Designing a minibinder for an Enterococcus metallo-endopeptidase

An arginine projects from a helix of the ImmA/IrrE family metallo-endopeptidase of Enterococcus cecorum, offering a binder both a positive charge and hydrogen bond donors. The rest of the site consists of strands bearing hydrophobic side chains and glutamates, and loops bearing an asparagine, a lysine and another arginine.

The target sequence is: MNKALIDELIEKLVKECGTRDPFKIARQKNIIVLEEPLKEIKGYYNKIKRIQMIHINDELEYFERMFVCAHELGHALLHPNDQTNKLSTYSTVSTLKKEGEANYFATNLIVDGTVMWEIENPTNEQIMNFYGIPREMERFINR

The starting minibinder, 70 residues long, is: SELRRRLLEKVEEVLAGYSGDDVPDLRIVLEAVVKDTLQENTPAEQRQMLADGSFVAKLEATAERANAPQ

Predicted starting complex, target first:
Amino acid sequence: MNKALIDELIEKLVKECGTRDPFKIARQKNIIVLEEPLKEIKGYYNKIKRIQMIHINDELEYFERMFVCAHELGHALLHPNDQTNKLSTYSTVSTLKKEGEANYFATNLIVDGTVMWEIENPTNEQIMNFYGIPREMERFINR
Amino acid sequence: SELRRRLLEKVEEVLAGYSGDDVPDLRIVLEAVVKDTLQENTPAEQRQMLADGSFVAKLEATAERANAPQ
Repeated sequence: MNKALIDELIEKLVKECGTRDPFKIARQKNIIVLEEPLKEIKGYYNKIKRIQMIHINDELEYFERMFVCAHELGHALLHPNDQTNKLSTYSTVSTLKKEGEANYFATNLIVDGTVMWEIENPTNEQIMNFYGIPREMERFINR
Repeated sequence: SELRRRLLEKVEEVLAGYSGDDVPDLRIVLEAVVKDTLQENTPAEQRQMLADGSFVAKLEATAERANAPQ
């Protein structure tokens, strides 16, 4: 995973779009974002006739909704021609790398490292609780 | 429901300018724009977008991007 390239992308997006909100960024990039019934699927990314789409399960709570949208936005920007495959298991190493990149992107888009904390040097747990970052994403937090 | 129907009617209006092989995928895309518009706008905003032509313009821009040369 090339963290430096992903960090540069995030910096560019935040500067150009004026926000870290993944829903707003996606729409400013002409990506259609739909919140709809998806049963057990949290979200996915696809592309039809060059139009990128992000699909988010409409039953997700606020923090998970934001993280899932940021994750799929990561795929839309980093892996634009690779739709998130609900059923694929055949490229496990490549799939894990791309999922890791999308998770790194999502975590560091949502976590605003410029926010002043009342507690000097907040712990990763404090950061994750504040931003609603899933526990398994701790390893992606930049320190 | 009436606003959803009116928005969907504009999708068919825009699709009339496209030929057979493109229409199925373009319909999926343009109907997604309707869903997004219903989700992101109040009924008053939706009525305004229909009245001032901005919704049709949004559909046309999306269809043009879908068919843009590589």

All structures and binding effects described here are computed predictions, not measurements.

At the start, the binder's second helix lays V29 against target I48, I51 and M53, and A32 against target I32, L34 and M53. Binder D36 and E40 form salt bridges with the target's helical arginine, R27, while the fourth helix and tail meet target N30, K49, R50 and I51. Each new design is made from, and compared with, the best so far, called the parent.

What happens with D22Q/V29F/K35L? The design ranks far worse and is dropped. It has no reliable predicted placement, so only the old contacts offer clues. Glutamine lacks the charge that pairs D22 with target K49, and phenylalanine may be too bulky for the space V29 occupies, but no single substitution can be blamed.

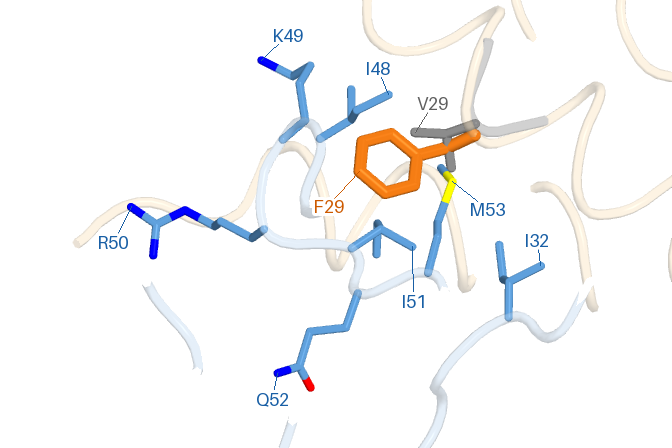
V29F overlaid on the parent's pose near target I48, I51 and M53, with the old side chain gray, the new one orange and target residues blue. Only one of the repeated predictions is pictured each time, with dashes for its possible hydrogen bonds; the description keeps to bonds found in a majority of the models.

How does E40H/R65L/A68V fare? It ranks worse, and the starting design stays. Binder H40 hydrogen bonds to target R27 where glutamate made a salt bridge. L65 touches target I51 instead of N30, and the V68 backbone hydrogen bonds to target R50. The lost charge pair may outweigh these new contacts.

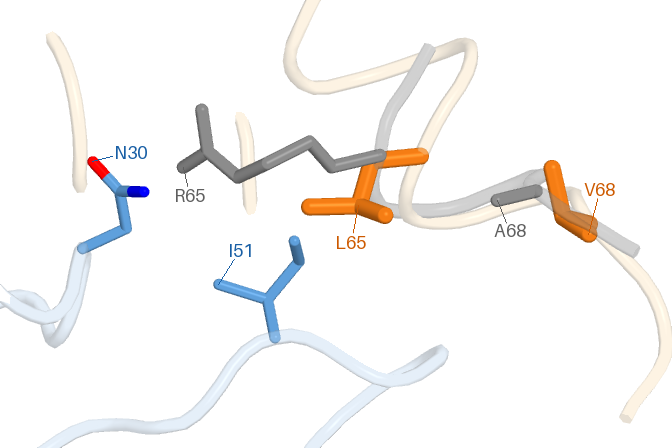
R65L and A68V, shown with target N30 and I51.

What about L26W/A32I/Q39M? This design ranks far worse and cannot be placed on the target with confidence. Larger side chains at binder positions 26 and 32 could crowd the interface, and methionine cannot reproduce the hydrogen bond from Q39 to the backbone of target E35.

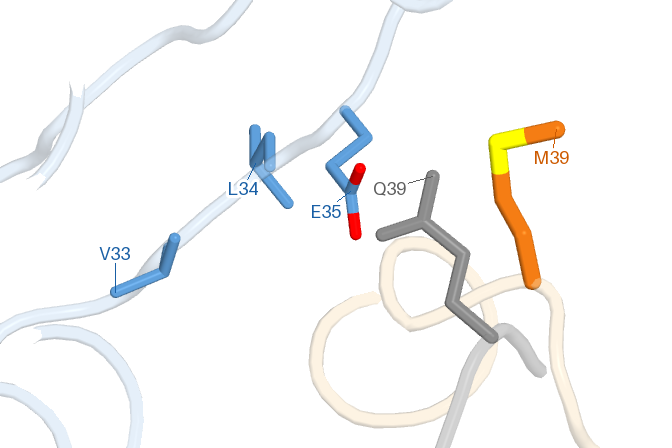
Q39M overlaid on the parent's pose beside target V33, L34 and E35.

Where does V29Q/V33T/T62N/N67H land? Far worse than the parent, again with no trustworthy model of the complex. Binder V29 and T62 both rest against target I51 in the parent, and polar amides are plausibly poor partners for that hydrocarbon surface, though the other substitutions may contribute.

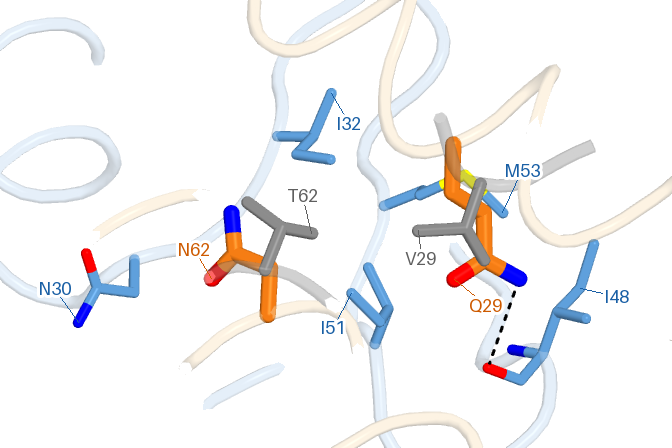
V29Q and T62N, with target I48, I51 and M53.

What does Q48E/A57E/A66F do? It ranks better and becomes the parent. Binder F66 touches target K49 and I51, as alanine did, but a ring can cover more of the isoleucine and the lysine's hydrocarbon stem. That is a likely source of the gain, even as binder D25 and L26 lose contact with K49, and T62 with I51. Neither new glutamate has a lasting target contact, although an indirect effect remains possible.

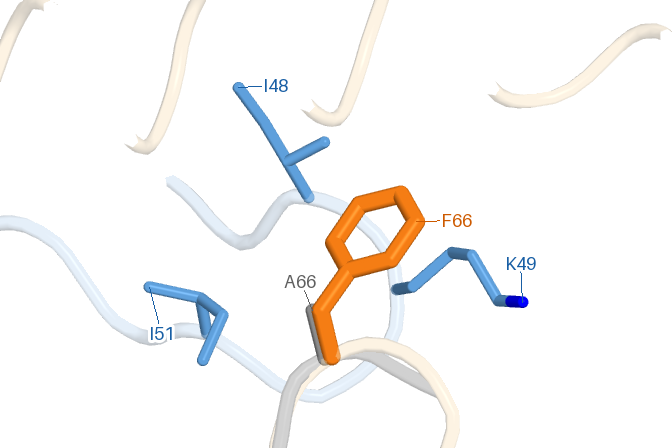
A66F beside target I48, K49 and I51.

And Q70Y on its own? It ranks far worse. The binder's last residue lies against target R50 in the parent, but with tyrosine there, no dependable arrangement of the complex emerges. That modest contact does not explain so large an effect.

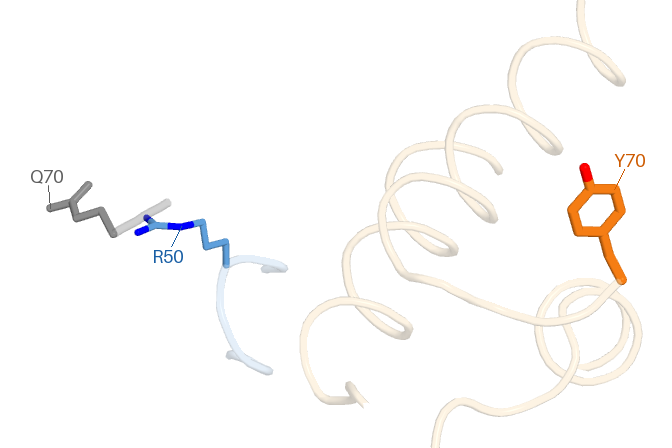
Q70Y with target R50.

What comes of Q39N? The design ranks worse. Binder Q39 hydrogen bonds to the backbone of target E35, whereas asparagine only grazes that residue. Both side chains end in an amide, but asparagine is one carbon shorter, which suggests that reach matters here.

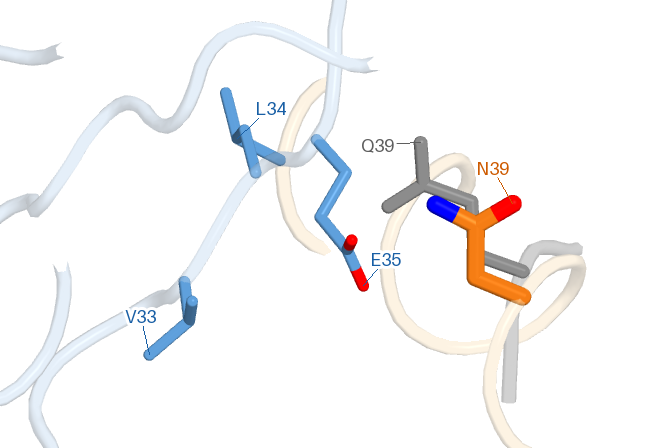
Q39N alongside target V33, L34 and E35.

How does D25E/K35E/E40Q/P69E compare? It ranks worse. Reversing the charge at binder position 35 removes the parent's salt bridge to target E36, and Q40 replaces the salt bridge to target R27 with a hydrogen bond. Position 69 loses its backbone hydrogen bond to target R50, while E25 still meets target I48. Any of these losses could matter.

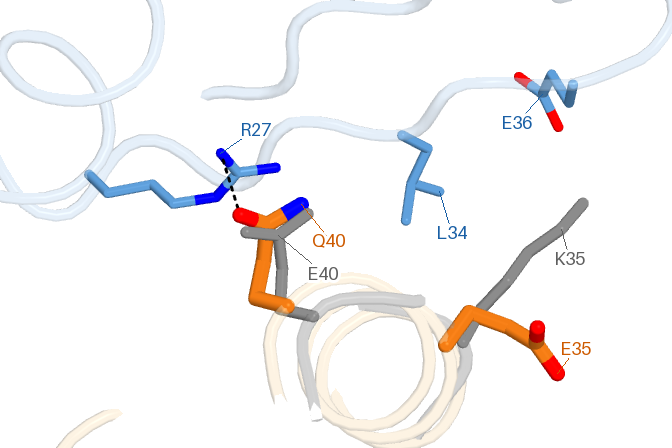
E40Q and K35E, with target R27, L34 and E36.

What is the effect of K35H/E40Q/F66E? This one also ranks worse. Binder H35 gains a hydrogen bond to the backbone of target E35, and E66 gains one to the backbone of target R50. However, the salt bridges to target E36 and R27 disappear along with the ring at position 66, and the new bonds apparently do not compensate.

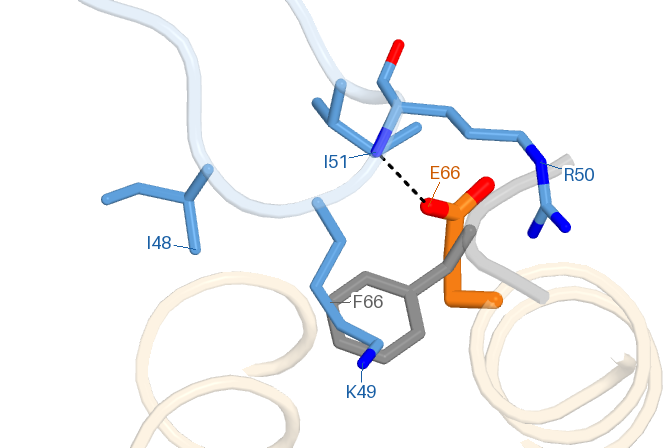
F66E among target I48, K49, R50 and I51.

What happens with D36Y alone? It ranks better and is carried forward. Aspartate formed a salt bridge with target R27. Tyrosine hydrogen bonds to that arginine and also lies against target I32 and V33, so it probably succeeds by serving both the polar and the hydrophobic parts of the site. Nearby, binder Q39 adds a hydrogen bond to the backbone of target V33, while binder A32 and E40 sit less snugly against the target.

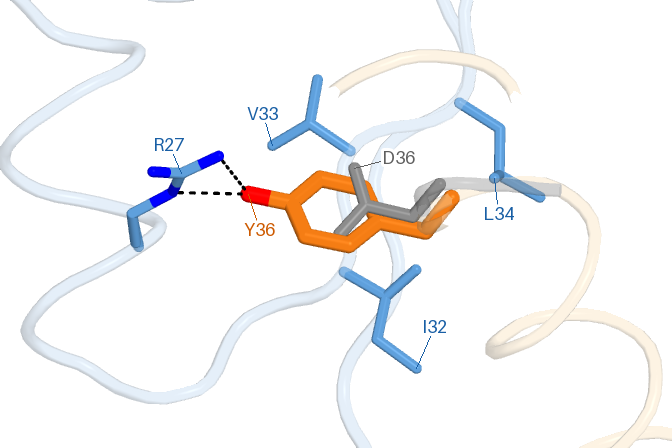
D36Y with target R27, I32, V33 and L34.

How about A32L? It ranks far worse, leaving the binder's placement uncertain. In the parent, A32 only brushes target I32, L34 and M53, which might look like room for a larger hydrophobic residue. The result suggests instead that the helix needs a small side chain here to sit close to the strands.

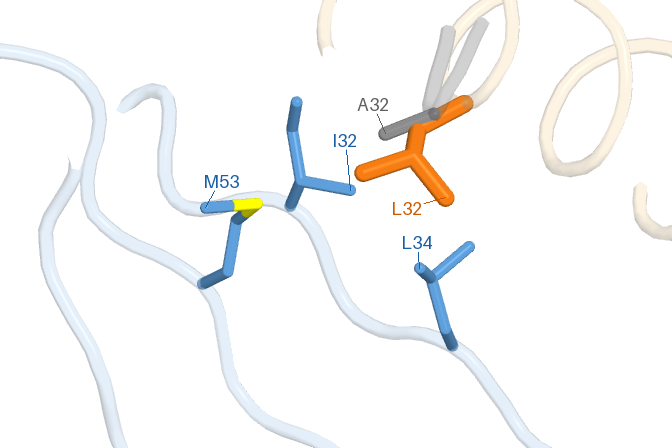
A32L with target I32, L34 and M53.

Where does E12D/A51S/A63K/F66Y stand? It ranks better, and all four substitutions enter the parent. Binder Y66 keeps the contacts with target K49 and I51 and extends to I48, while binder N67 regains its hydrogen bond to K49. The other three positions make no sustained contact with the target, so tyrosine is the likeliest contributor, although it is not tested alone.

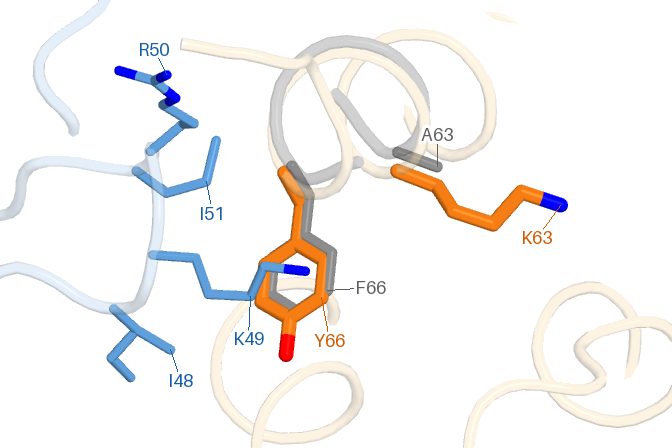
F66Y and A63K, with target I48, K49, R50 and I51.

What follows from G17K/L30F/Q46L/Y66F? The design ranks worse. With phenylalanine back at position 66, the contact with target I48 goes, as do the hydrogen bonds from binder N67 and P69 to the target loop. Binder V29 and A32 do gain contact with target M53. This fits a preference for tyrosine, but the other substitutions, though away from the interface, could affect the binder's fold.

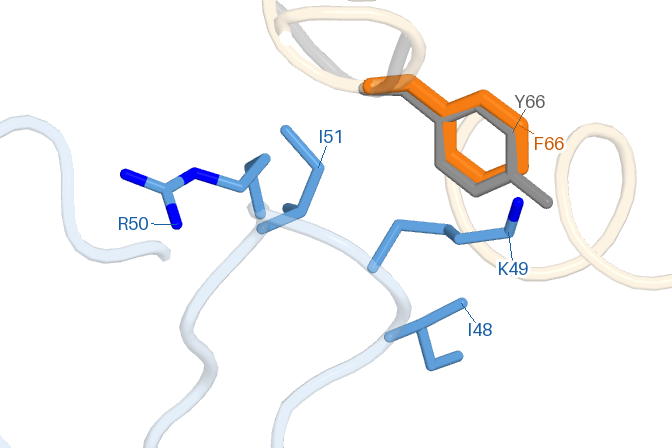
Y66F beside target I48, K49, R50 and I51.

How does V29I/R65T/Q70E turn out? It ranks far worse. Binder I29 reaches target M53, but T65 lacks the arginine's hydrogen bond to the backbone of target N30. Binder Y36 loses its bond to target R27, and I28 and Y66 both leave target I48, while E70 stays against target R50. Extra bulk at position 29 may shift the helix, though the three substitutions cannot be separated.

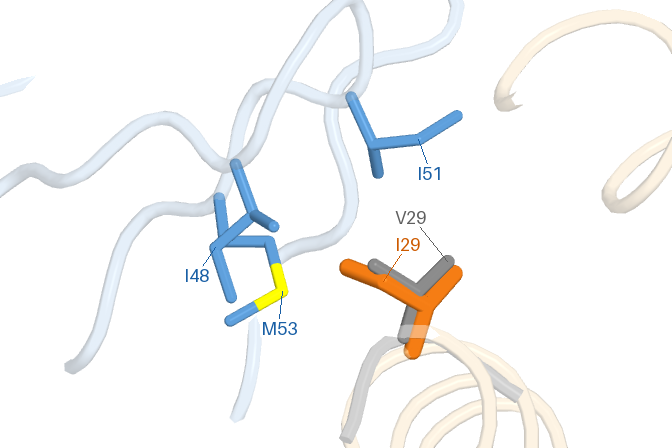
V29I with target I48, I51 and M53.

What of Y36V/A68M/Q70L? It ranks worse. Binder M68 and L70 both rest against target R50 and hydrogen bond to it through their backbones. V36, however, loses the bond to target R27 and only skims the strand, and binder Q39 loses its bond to target V33. Added tail contacts seem a poor exchange for those around the tyrosine.

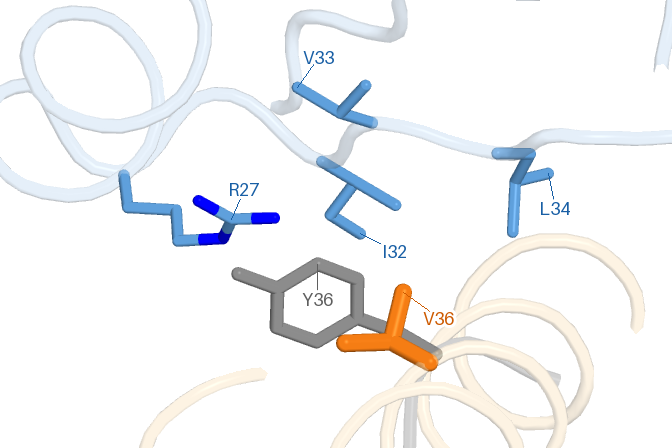
Y36V near target R27, I32, V33 and L34.

What does Y36H/Q39M/N67E bring? A design that ranks worse. Binder H36 still touches target I32 but no longer engages R27 or V33. M39 lies along target L34 and E35 without glutamine's hydrogen bonds to the backbone, and E67 has no stable contact where asparagine bonded to target K49. Lost hydrogen bonding is a plausible common cause.

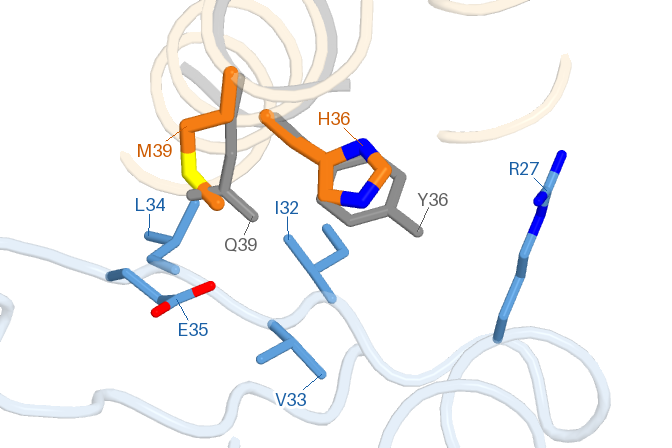
Y36H and Q39M, with target R27, I32, V33, L34 and E35.

How does D22E/Y36A/E40S do? It ranks worse than the parent. Binder E22 preserves the salt bridge to target K49, which points suspicion toward the other substitutions. A36 and S40 give up the hydrogen bond and salt bridge to target R27, and binder Q39 and R65 lose their bonds to the backbone at target V33 and N30.

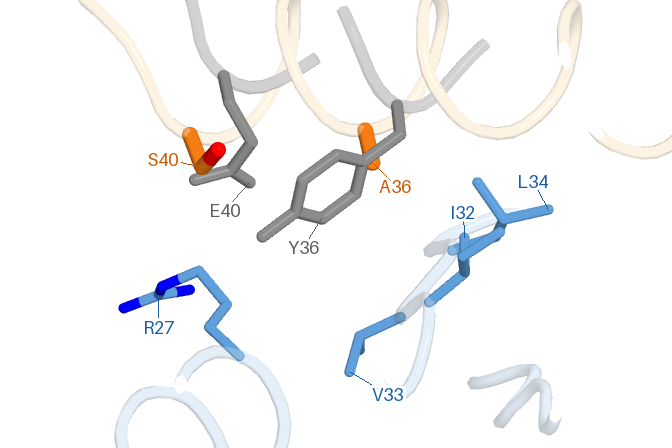
Y36A and E40S, with target R27, I32, V33 and L34.

And what happens with P69Y? It ranks worse and is not kept. The backbone hydrogen bond from this position to target R50 disappears, and the tyrosine hardly meets that arginine. Binder Y66 also leaves target I48, and N67 loses its bond to target K49. Proline restricts backbone motion, so it may hold the tail in a shape that supports these contacts.

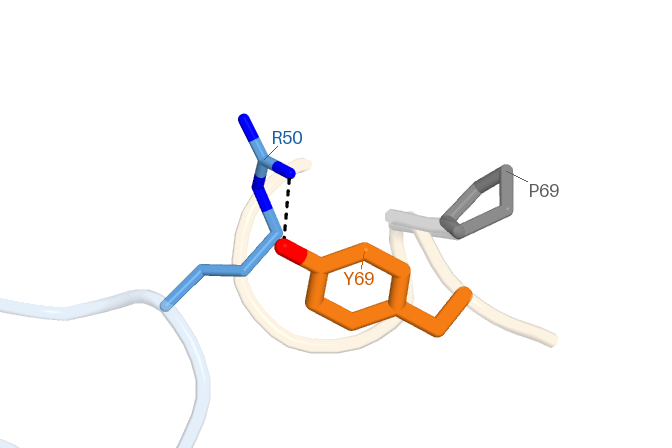
P69Y with target R50.

The best design overall carries E12D/D36Y/Q48E/A51S/A57E/A63K/A66Y. It ranks far better than the start, and its interface is predicted with confidence.

Its sequence is: SELRRRLLEKVDEVLAGYSGDDVPDLRIVLEAVVKYTLQENTPAEQREMLSDGSFVEKLEATKERYNAPQ

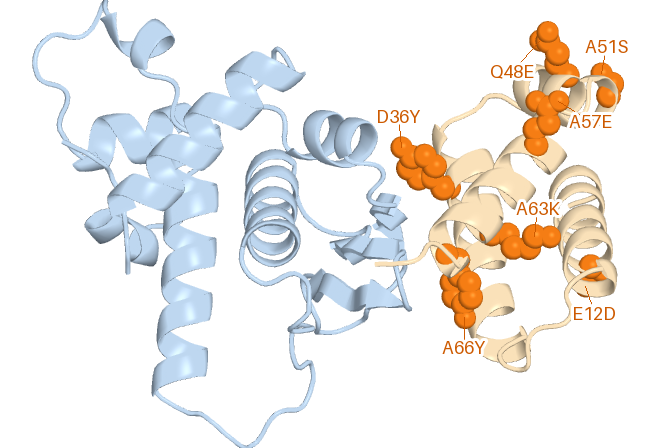
The final complex, with the target pale blue, the binder pale orange and side chains that differ from the start as orange spheres.

Against this target, the predictions favor tyrosines at binder positions 36 and 66. Y36, whose benefit is seen in isolation, covers target I32 and V33 while hydrogen bonding to R27. Y66, supported only by grouped substitutions, lies across target I48, K49 and I51. Between them, the hydrophobic strands appear best matched by compact side chains, valine at binder position 29 and alanine at 32.

Around this core, the predictions favor a glutamine at 39, long enough to reach the target backbone, and a tail that keeps P69 and Q70 beside target R50. The best design also pairs binder D22, K35 and E40 with target K49, E36 and R27, respectively, and has hydrogen bonds from binder R65 and N67 to target N30 and K49, though none of these is tested alone. The changes to avoid are extra bulk at 32 and probably 29, a shorter amide at 39, tyrosine at 69 or 70, and combinations that give up the charge at 40 or either interface tyrosine.